# Changing a minibinder against a Micrococcales toxin

A phenylalanine on a loop, just ahead of a glycine, a proline and a run rich in arginine, marks the binding site on this Micrococcales toxin. The binder is an 89-residue miniprotein. Every structure and every shift in affinity described here comes from computation, not from experiment.

Target sequence, possibly one domain of the toxin: MSITWSSAAGKHGIARDEVIFAMSRAHLVVDPFGPRRAGRLRPPALYIGPSRSGTLEILAMHEPPRHIFVFHVMRLRHSTAAAVGYEGEGT

Starting binder: MRPRRLEEFSPEELGEFYGRLSEALPAEVLMELLGSGRRAPRPASAIRVRLRESPDGRAFVVVTDPDGRTYEVEVPAELARAYLAELRQ

Here is the predicted structure of the unmutated complex.
């Protein structure tokens, strides 16, 4: 398993160990998060999961067999929860 | 310069493209652009997506939400063209 991170993934000050925990214990995973295309490109996945900083939303690209590229991390926004029908109490 | 197809871009290039979109767009717009994964083949008219190139050579993905609000996100031109070509099939 290897995980790489965009600079934008650190923008909101959430530690990488919190992100890994949130992904491993996710309340919801939406994969694929986007229209599937013919060919080899896989759309990103959305994770909604717990952390010390509250419930997080995380976007990542999965590159088989064991590579994950995280490019978006922040506390769960109400708009994100509504868009995917997540009803957990992250406020 | 030969256009690359979307599948020919590196994960780093694609991640940076999606990263710029996720940074610039409200969550609702980003989610509609990327979809929910709920087997909907595509949003019928939830958002519109276009490419705009300025005279100075910069390229923007232009997203119009269901309320008519427009967002312009500067992205690498080659990647934007490949992405929109995939959307337009």
């Amino acid at each position: 398993m290897s995980i790489t991170w965009s600079s934008a993934a650190g923008k909101h000050g959430i530690a990488r160990d919190e992100v890994i925990f949130a992904m491993s214990r996710a309340h919801l995973v939406v994969d694929p998060f986007g229209p599937r295309r013919a060919g080899r490109l896989r759309p990103p996945a959305l994770y909604i999961g717990p952390s010390r900083s509250g419930t997080l939303e995380i976007l990542a690209m999965h590159e088989p067999p064991r590579h994950i590229f995280v490019f978006h991390v922040m506390r769960l926004r109400h708009s994100t929860a509504a868009a995917v029908g997540y009803e957990g109490e992250g406020t | 310069m030969r256009p690359r197809r979307l599948e020919e871009f590196s994960p780093e290039e694609l991640g940076e493209f999606y990263g710029r979109l996720s940074e610039a767009l409200p969550a609702e717009v980003l989610m509609e652009l990327l979809g929910s994964g709920r087997r909907a083949p595509r949003p019928a008219s939830a958002i519109r997506v276009r490419l705009r190139e300025s005279p100075d050579g910069r390229a923007f993905v232009v997203v119009t939400d269901p309320d008519g609000r427009t967002y312009e996100v500067e992205v690498p031109a080659e990647l934007a063209r490949a992405y929109l070509a995939e959307l337009r099939q």

At the outset, the binder's first helix lays L14 and Y18 against target M61, with Y18 also meeting target F71. Its second helix brings M31 and L34 to target F33. Each design is compared with the baseline, the best binder so far. Changes always refer to binder residues.

## L14->W and A27->Q

Predicted affinity is lower. In the baseline, L14 rests against target L41 and M61, and A27, in the second helix, against target R77 and T80. Both replacements are larger and may crowd these spots, but the variant cannot be placed reliably, so the start remains the baseline.

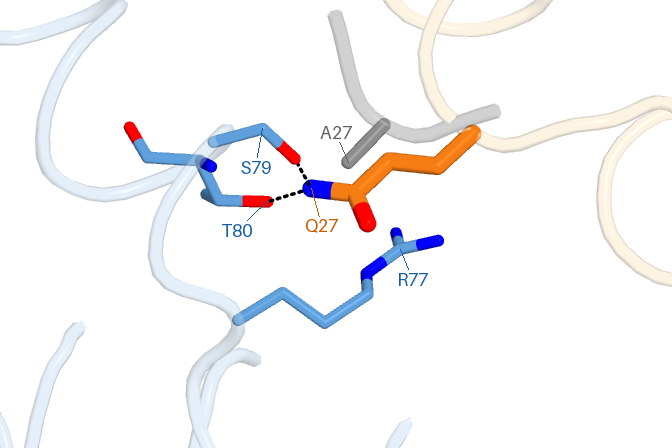
A27->Q near target R77, S79 and T80, with the old side chain in gray, the new one in orange and target residues in blue. The close-ups each come from a single predicted structure, whose polar contacts are dashed; some don't hold up in repeat predictions, and the text doesn't count them.

## L14->R and A27->P

This pair gives higher predicted affinity. R14 trades leucine's hydrophobic contacts for a salt bridge with target E63, while P27 keeps the contact with target R77. Arginine plausibly suits a spot where a nonpolar patch meets an acid, though either change could supply the gain. Both enter the baseline.

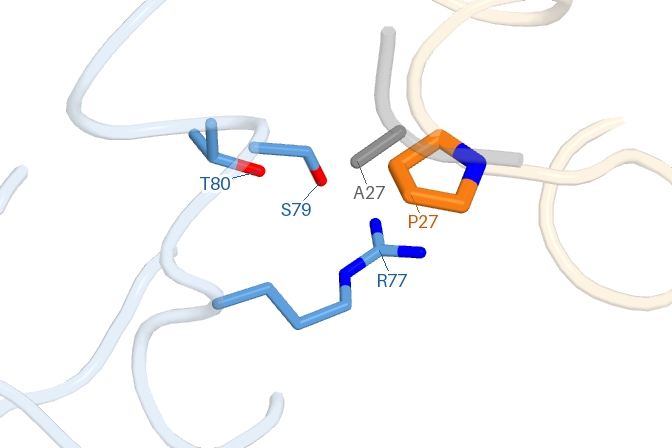
A27->P beside target R77, S79 and T80.

## E7->S and L87->R

Predicted affinity is about the same. E7, in the binder's opening loop, has a salt bridge and a hydrogen bond with target R40, whereas serine makes no lasting contact. In the third helix, R87 only grazes target R37, as leucine did. The binder repositions and P27 gains target S79 and T80, perhaps offsetting the loss. Neither change is kept.

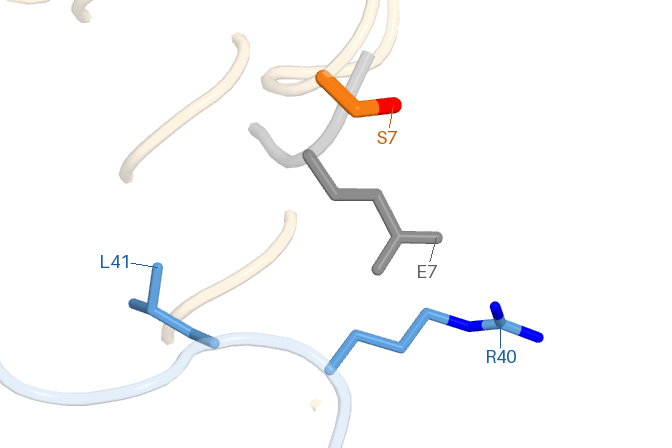
E7->S near target R40 and L41.

## E16->Q and G35->F

Here predicted affinity is much lower. E16, in the first helix, lies lightly against target S6, S7 and F69, and loop residue G35 skims target F33, G34 and P35. A ring replacing glycine could clash or stiffen the loop, but there is no dependable model to confirm this. The baseline stands.

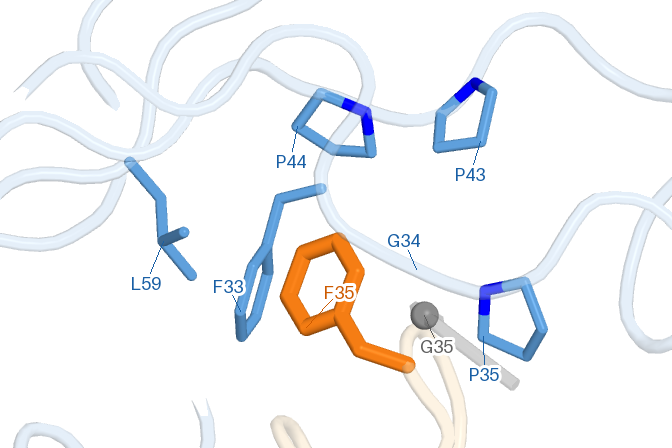
G35->F near target F33, G34, P35 and P44.

## R14->L and M31->R

The design has lower predicted affinity and is set aside. Leucine cannot make R14's salt bridge with target E63, and arginine brings charge to where M31 meets target F33 and T80. With the variant's placement uncertain, the two effects cannot be separated.

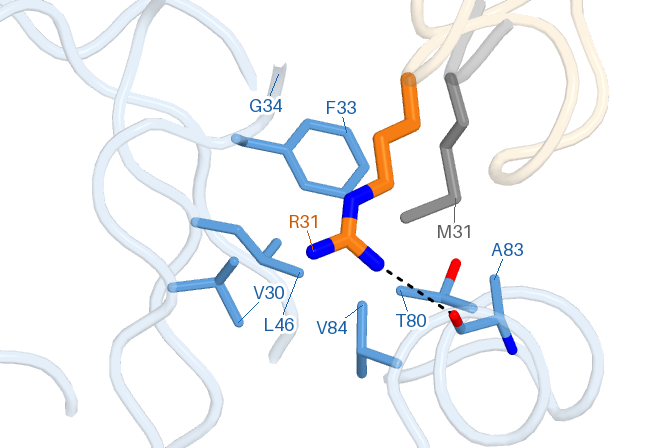
M31->R among target F33, T80, A83 and V84.

## G19->K and G37->W

Predicted affinity is far lower, and both glycines stay. G19, in the first helix, sits just off target S6, A8 and F71, while loop residue G37 has no regular partner. Lysine may lack room, or tryptophan may distort the loop. No trustworthy complex emerges to decide.

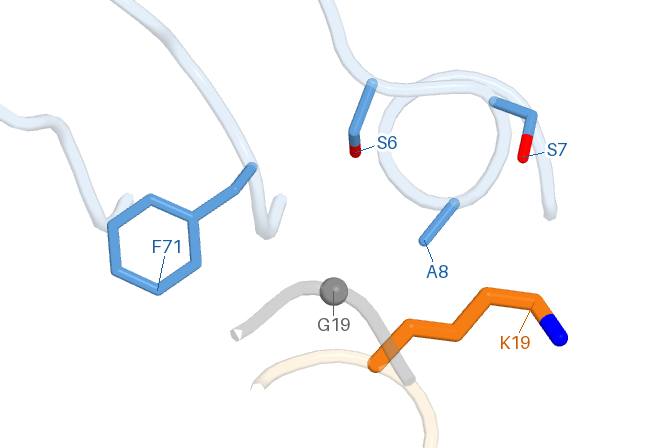
G19->K facing target S6, S7, A8 and F71.

## G15->A and E23->R

With these first-helix changes, predicted affinity is lower. G15 brushes target S6, F69 and F71, and E23 lies against target K11. Arginine beside that lysine could be repelled, although the variant's contacts are unresolved. The baseline is unchanged.

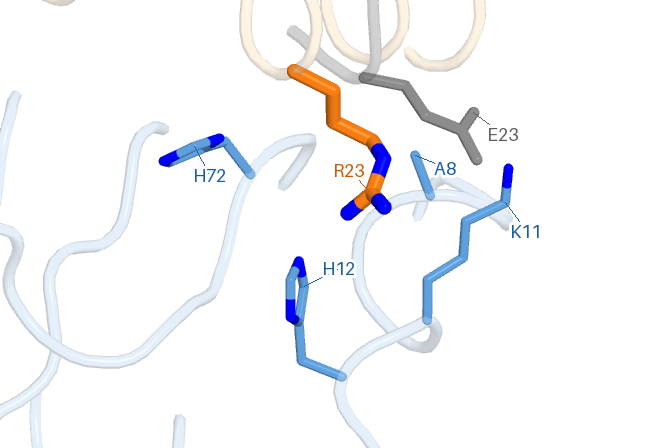
E23->R near target K11, H12 and H72.

## G19->Y and E86->Y

The tyrosines leave predicted affinity lower and are dropped. One removes an acid from the third helix, near target R37 and G39. The other fills the space by target S6, A8 and F71. Neither design with a large residue at 19 yields a reliable complex, which hints at limited room, though each carries a second change.

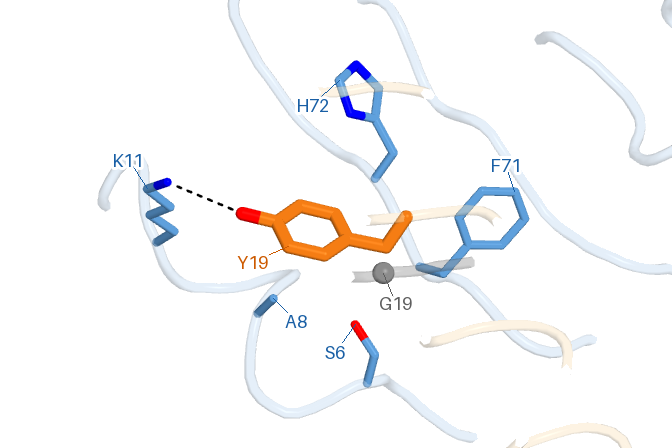
G19->Y near target S6, A8 and F71.

## Y18->E and E23->F

Predicted affinity is much lower. Y18 covers target M61 and F71, a nonpolar surface that should suit glutamate poorly, and phenylalanine removes the acid next to target K11. Both are plausible costs, but the variant's position is too uncertain to tell. The baseline holds.

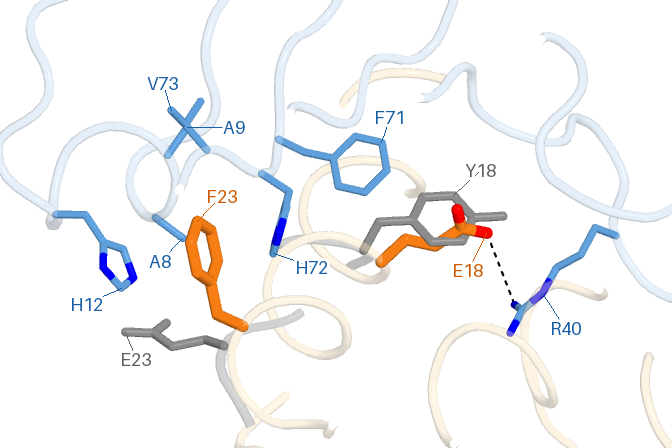
Y18->E and E23->F with target H12, F71 and H72 among the surrounding residues.

## M31->R and E86->D

Predicted affinity is much higher. R31 retains methionine's contact with target F33 and adds a hydrogen bond to the backbone of target A83. D86 forms a salt bridge with target R37, which the longer glutamate hardly reached. The binder also resettles, bringing E12 onto target F69 and letting E23 hydrogen-bond to target H12.

M31->R also appears in the earlier design with R14->L, so that loss may stem from giving up R14, or R31 may need D86. Both changes join the baseline.

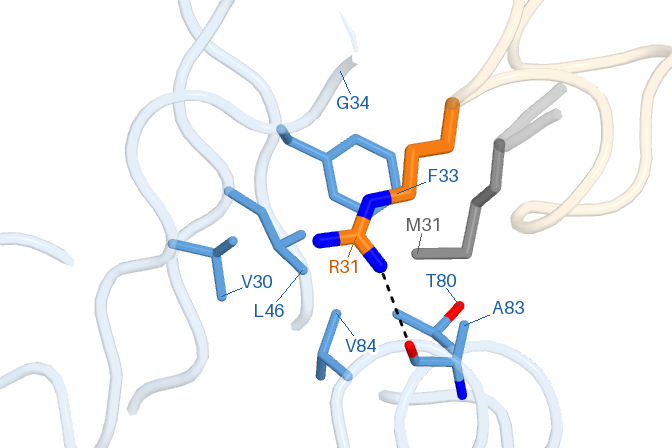
M31->R alongside target F33, T80 and A83.

## E7->K and G15->A

This design's predicted affinity is far lower. E7 lies against target R40 and L41, but lysine loses both, perhaps repelled by the arginine. A15 stays at the edge of contact with target S6, F69 and F71. Binder L6 also leaves target L41, and E23 loses its hydrogen bonds to target H12 and H72. The design is discarded.

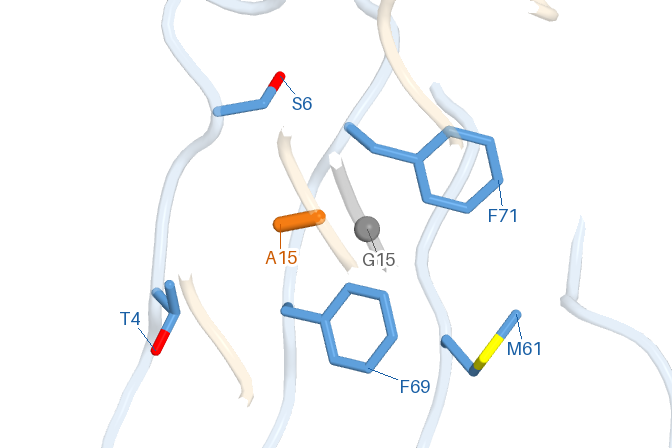
G15->A near target S6, M61, F69 and F71.

## L30->F and F60->T

Predicted affinity is lower, so the baseline stays. In the second helix, L30 just reaches target L59, while F30 engages target F33, L59 and F71. However, binder S36 loses its hydrogen bonds to the backbone of target G39, R40 and L41. Position 60, on a strand, has no stable target contact either way, so any effect there may act through the fold. More packing at one spot need not improve the whole interface.

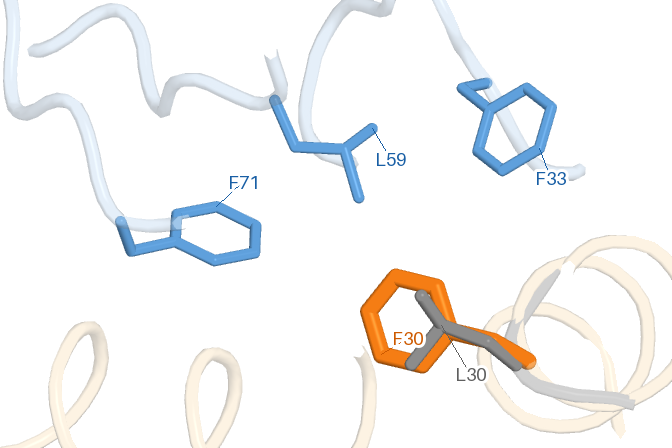
L30->F among target F33, L59 and F71.

## G15->A and D56->G

The result is higher predicted affinity. Where glycine only skimmed the surface, A15 sets its methyl group against target F69. Binder P11 gains F69 too, and Y18 reaches target P44. Loop position 56 stays clear of the target before and after.

Alanine favors helices and may fill a small gap here. Its earlier losses could reflect the accompanying acid-to-base changes, but a contribution from G56 cannot be excluded. Both changes carry forward.

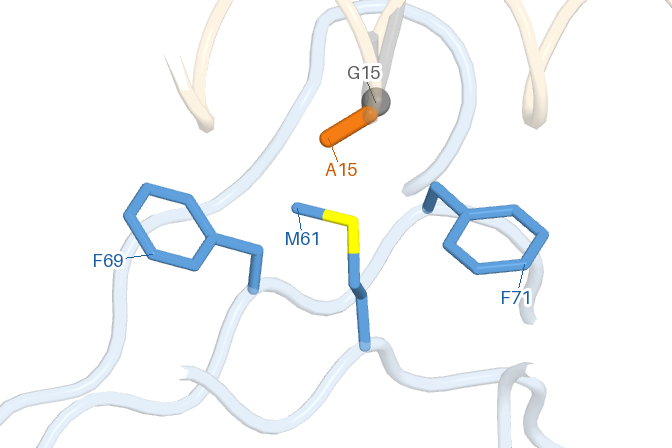
G15->A beside target M61, F69 and F71.

## R31->M and R39->Q

Predicted affinity is far lower. M31 keeps target F33 and adds E57 and L59. Loop residue R39 lies against target R37 despite their like charges, and glutamine gives up that contact, merely brushing target A83. The binder moves, losing E7's salt bridge with target R40 and E16's hold on target S6 and S7. Either arginine may help maintain the baseline's orientation, and both are retained.

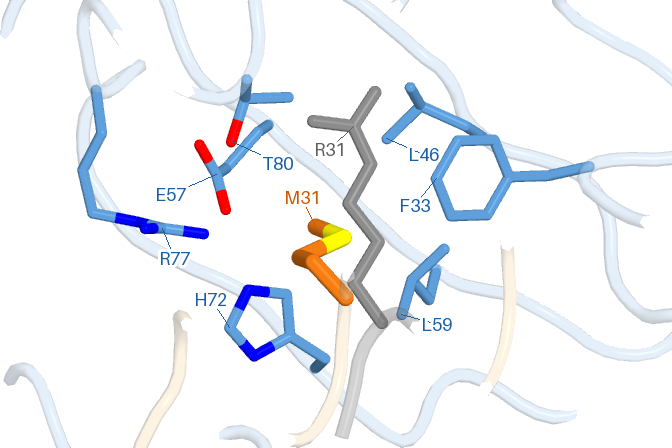
R31->M near target F33, E57 and L59, with the old binder overlaid on the new pose.

## E7->R and P27->L

For this pair, predicted affinity is much lower. R7 loses the contacts with target R40 and L41, including the salt bridge. L27 keeps target T80 and gains F33, but gives up proline's contacts with R77 and S79. Binder R14 also leaves target L41 and M61. Since serine at 7 appears tolerated, added positive charge may cost more than losing the acid. The baseline is kept.

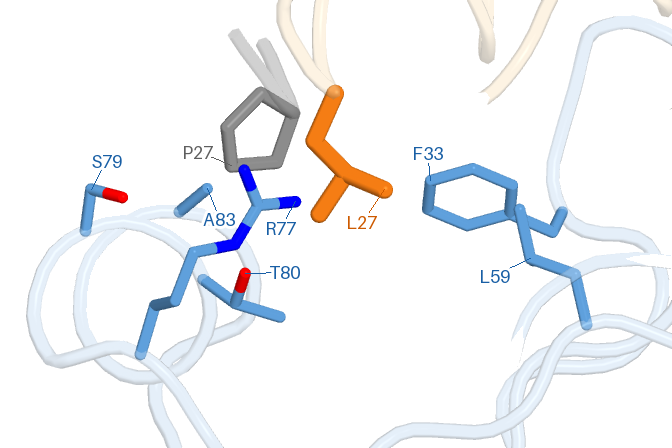
P27->L among target F33, R77, S79 and T80.

## L30->R and L34->F

These second-helix changes give far lower predicted affinity and are rejected. L30 borders target F33 and L59, and L34 nestles against target F33 and P44. Charge and extra bulk may fit this nonpolar patch badly, though no convincing arrangement is found for the variant.

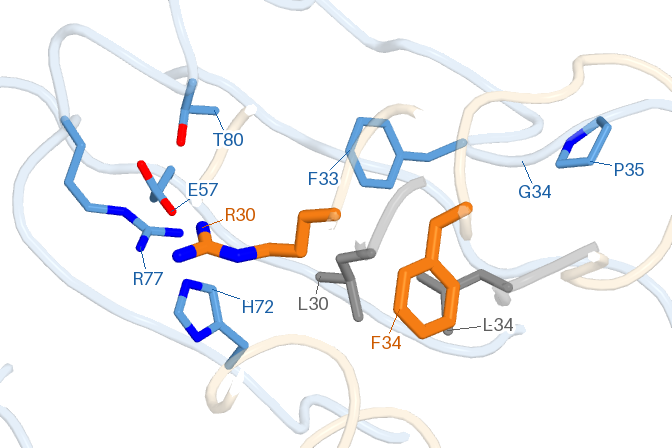
L30->R and L34->F near target F33, P35 and E57, with the variant overlaid on the earlier design's pose.

## E23->Y and P27->L

Predicted affinity is much lower. Tyrosine replaces an acid that meets target K11 and hydrogen-bonds to target H12 and H72. Leucine replaces the compact ring against target R77, S79 and T80. Either could disturb the fit, but the new contacts cannot be read with confidence. The baseline remains.

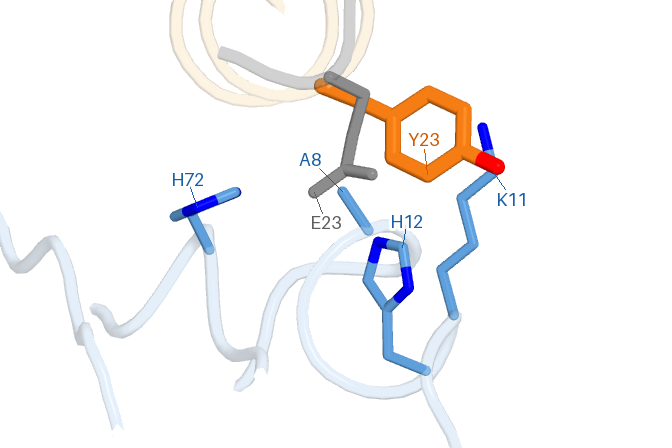
E23->Y near target K11, H12 and H72, with the variant overlaid on the earlier design's pose.

## What this target wants from a binder

The best design combines L14->R, G15->A, A27->P, M31->R, D56->G and E86->D. Its predicted affinity is much higher than the start's, and its interface is modelled with confidence.

Final binder: MRPRRLEEFSPEERAEFYGRLSEALPPEVLRELLGSGRRAPRPASAIRVRLRESPGGRAFVVVTDPDGRTYEVEVPAELARAYLADLRQ

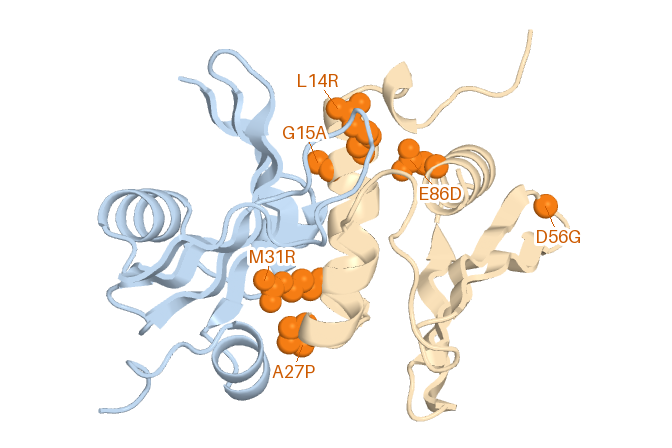
The whole final complex, with the target in pale blue, the binder in pale orange and side chains that differ from the start as orange spheres.

The predictions favor a nonpolar center, with binder A15 against target F69, Y18 against target P44, M61 and F71, and L34 against target F33 and P44. They favor compact proline at 27, beside target R77, S79 and T80, and arginine at 31, along target F33.

Around that center, they favor complementary polar groups: binder R14 with target E63, E7 with target R40, E16 with target S7, and E23 with target K11, H12 and H72. D86 arrives with a large predicted gain, but its salt bridge is not among the final contacts.

The predictions discourage positive charge at binder positions 7 and 23, aromatics at 23, an acid at 18, leucine at 27, larger residues at 30 and 34, and bulk in place of G19, G35 or G37. Because every change comes paired with another, these preferences remain inferences about each position.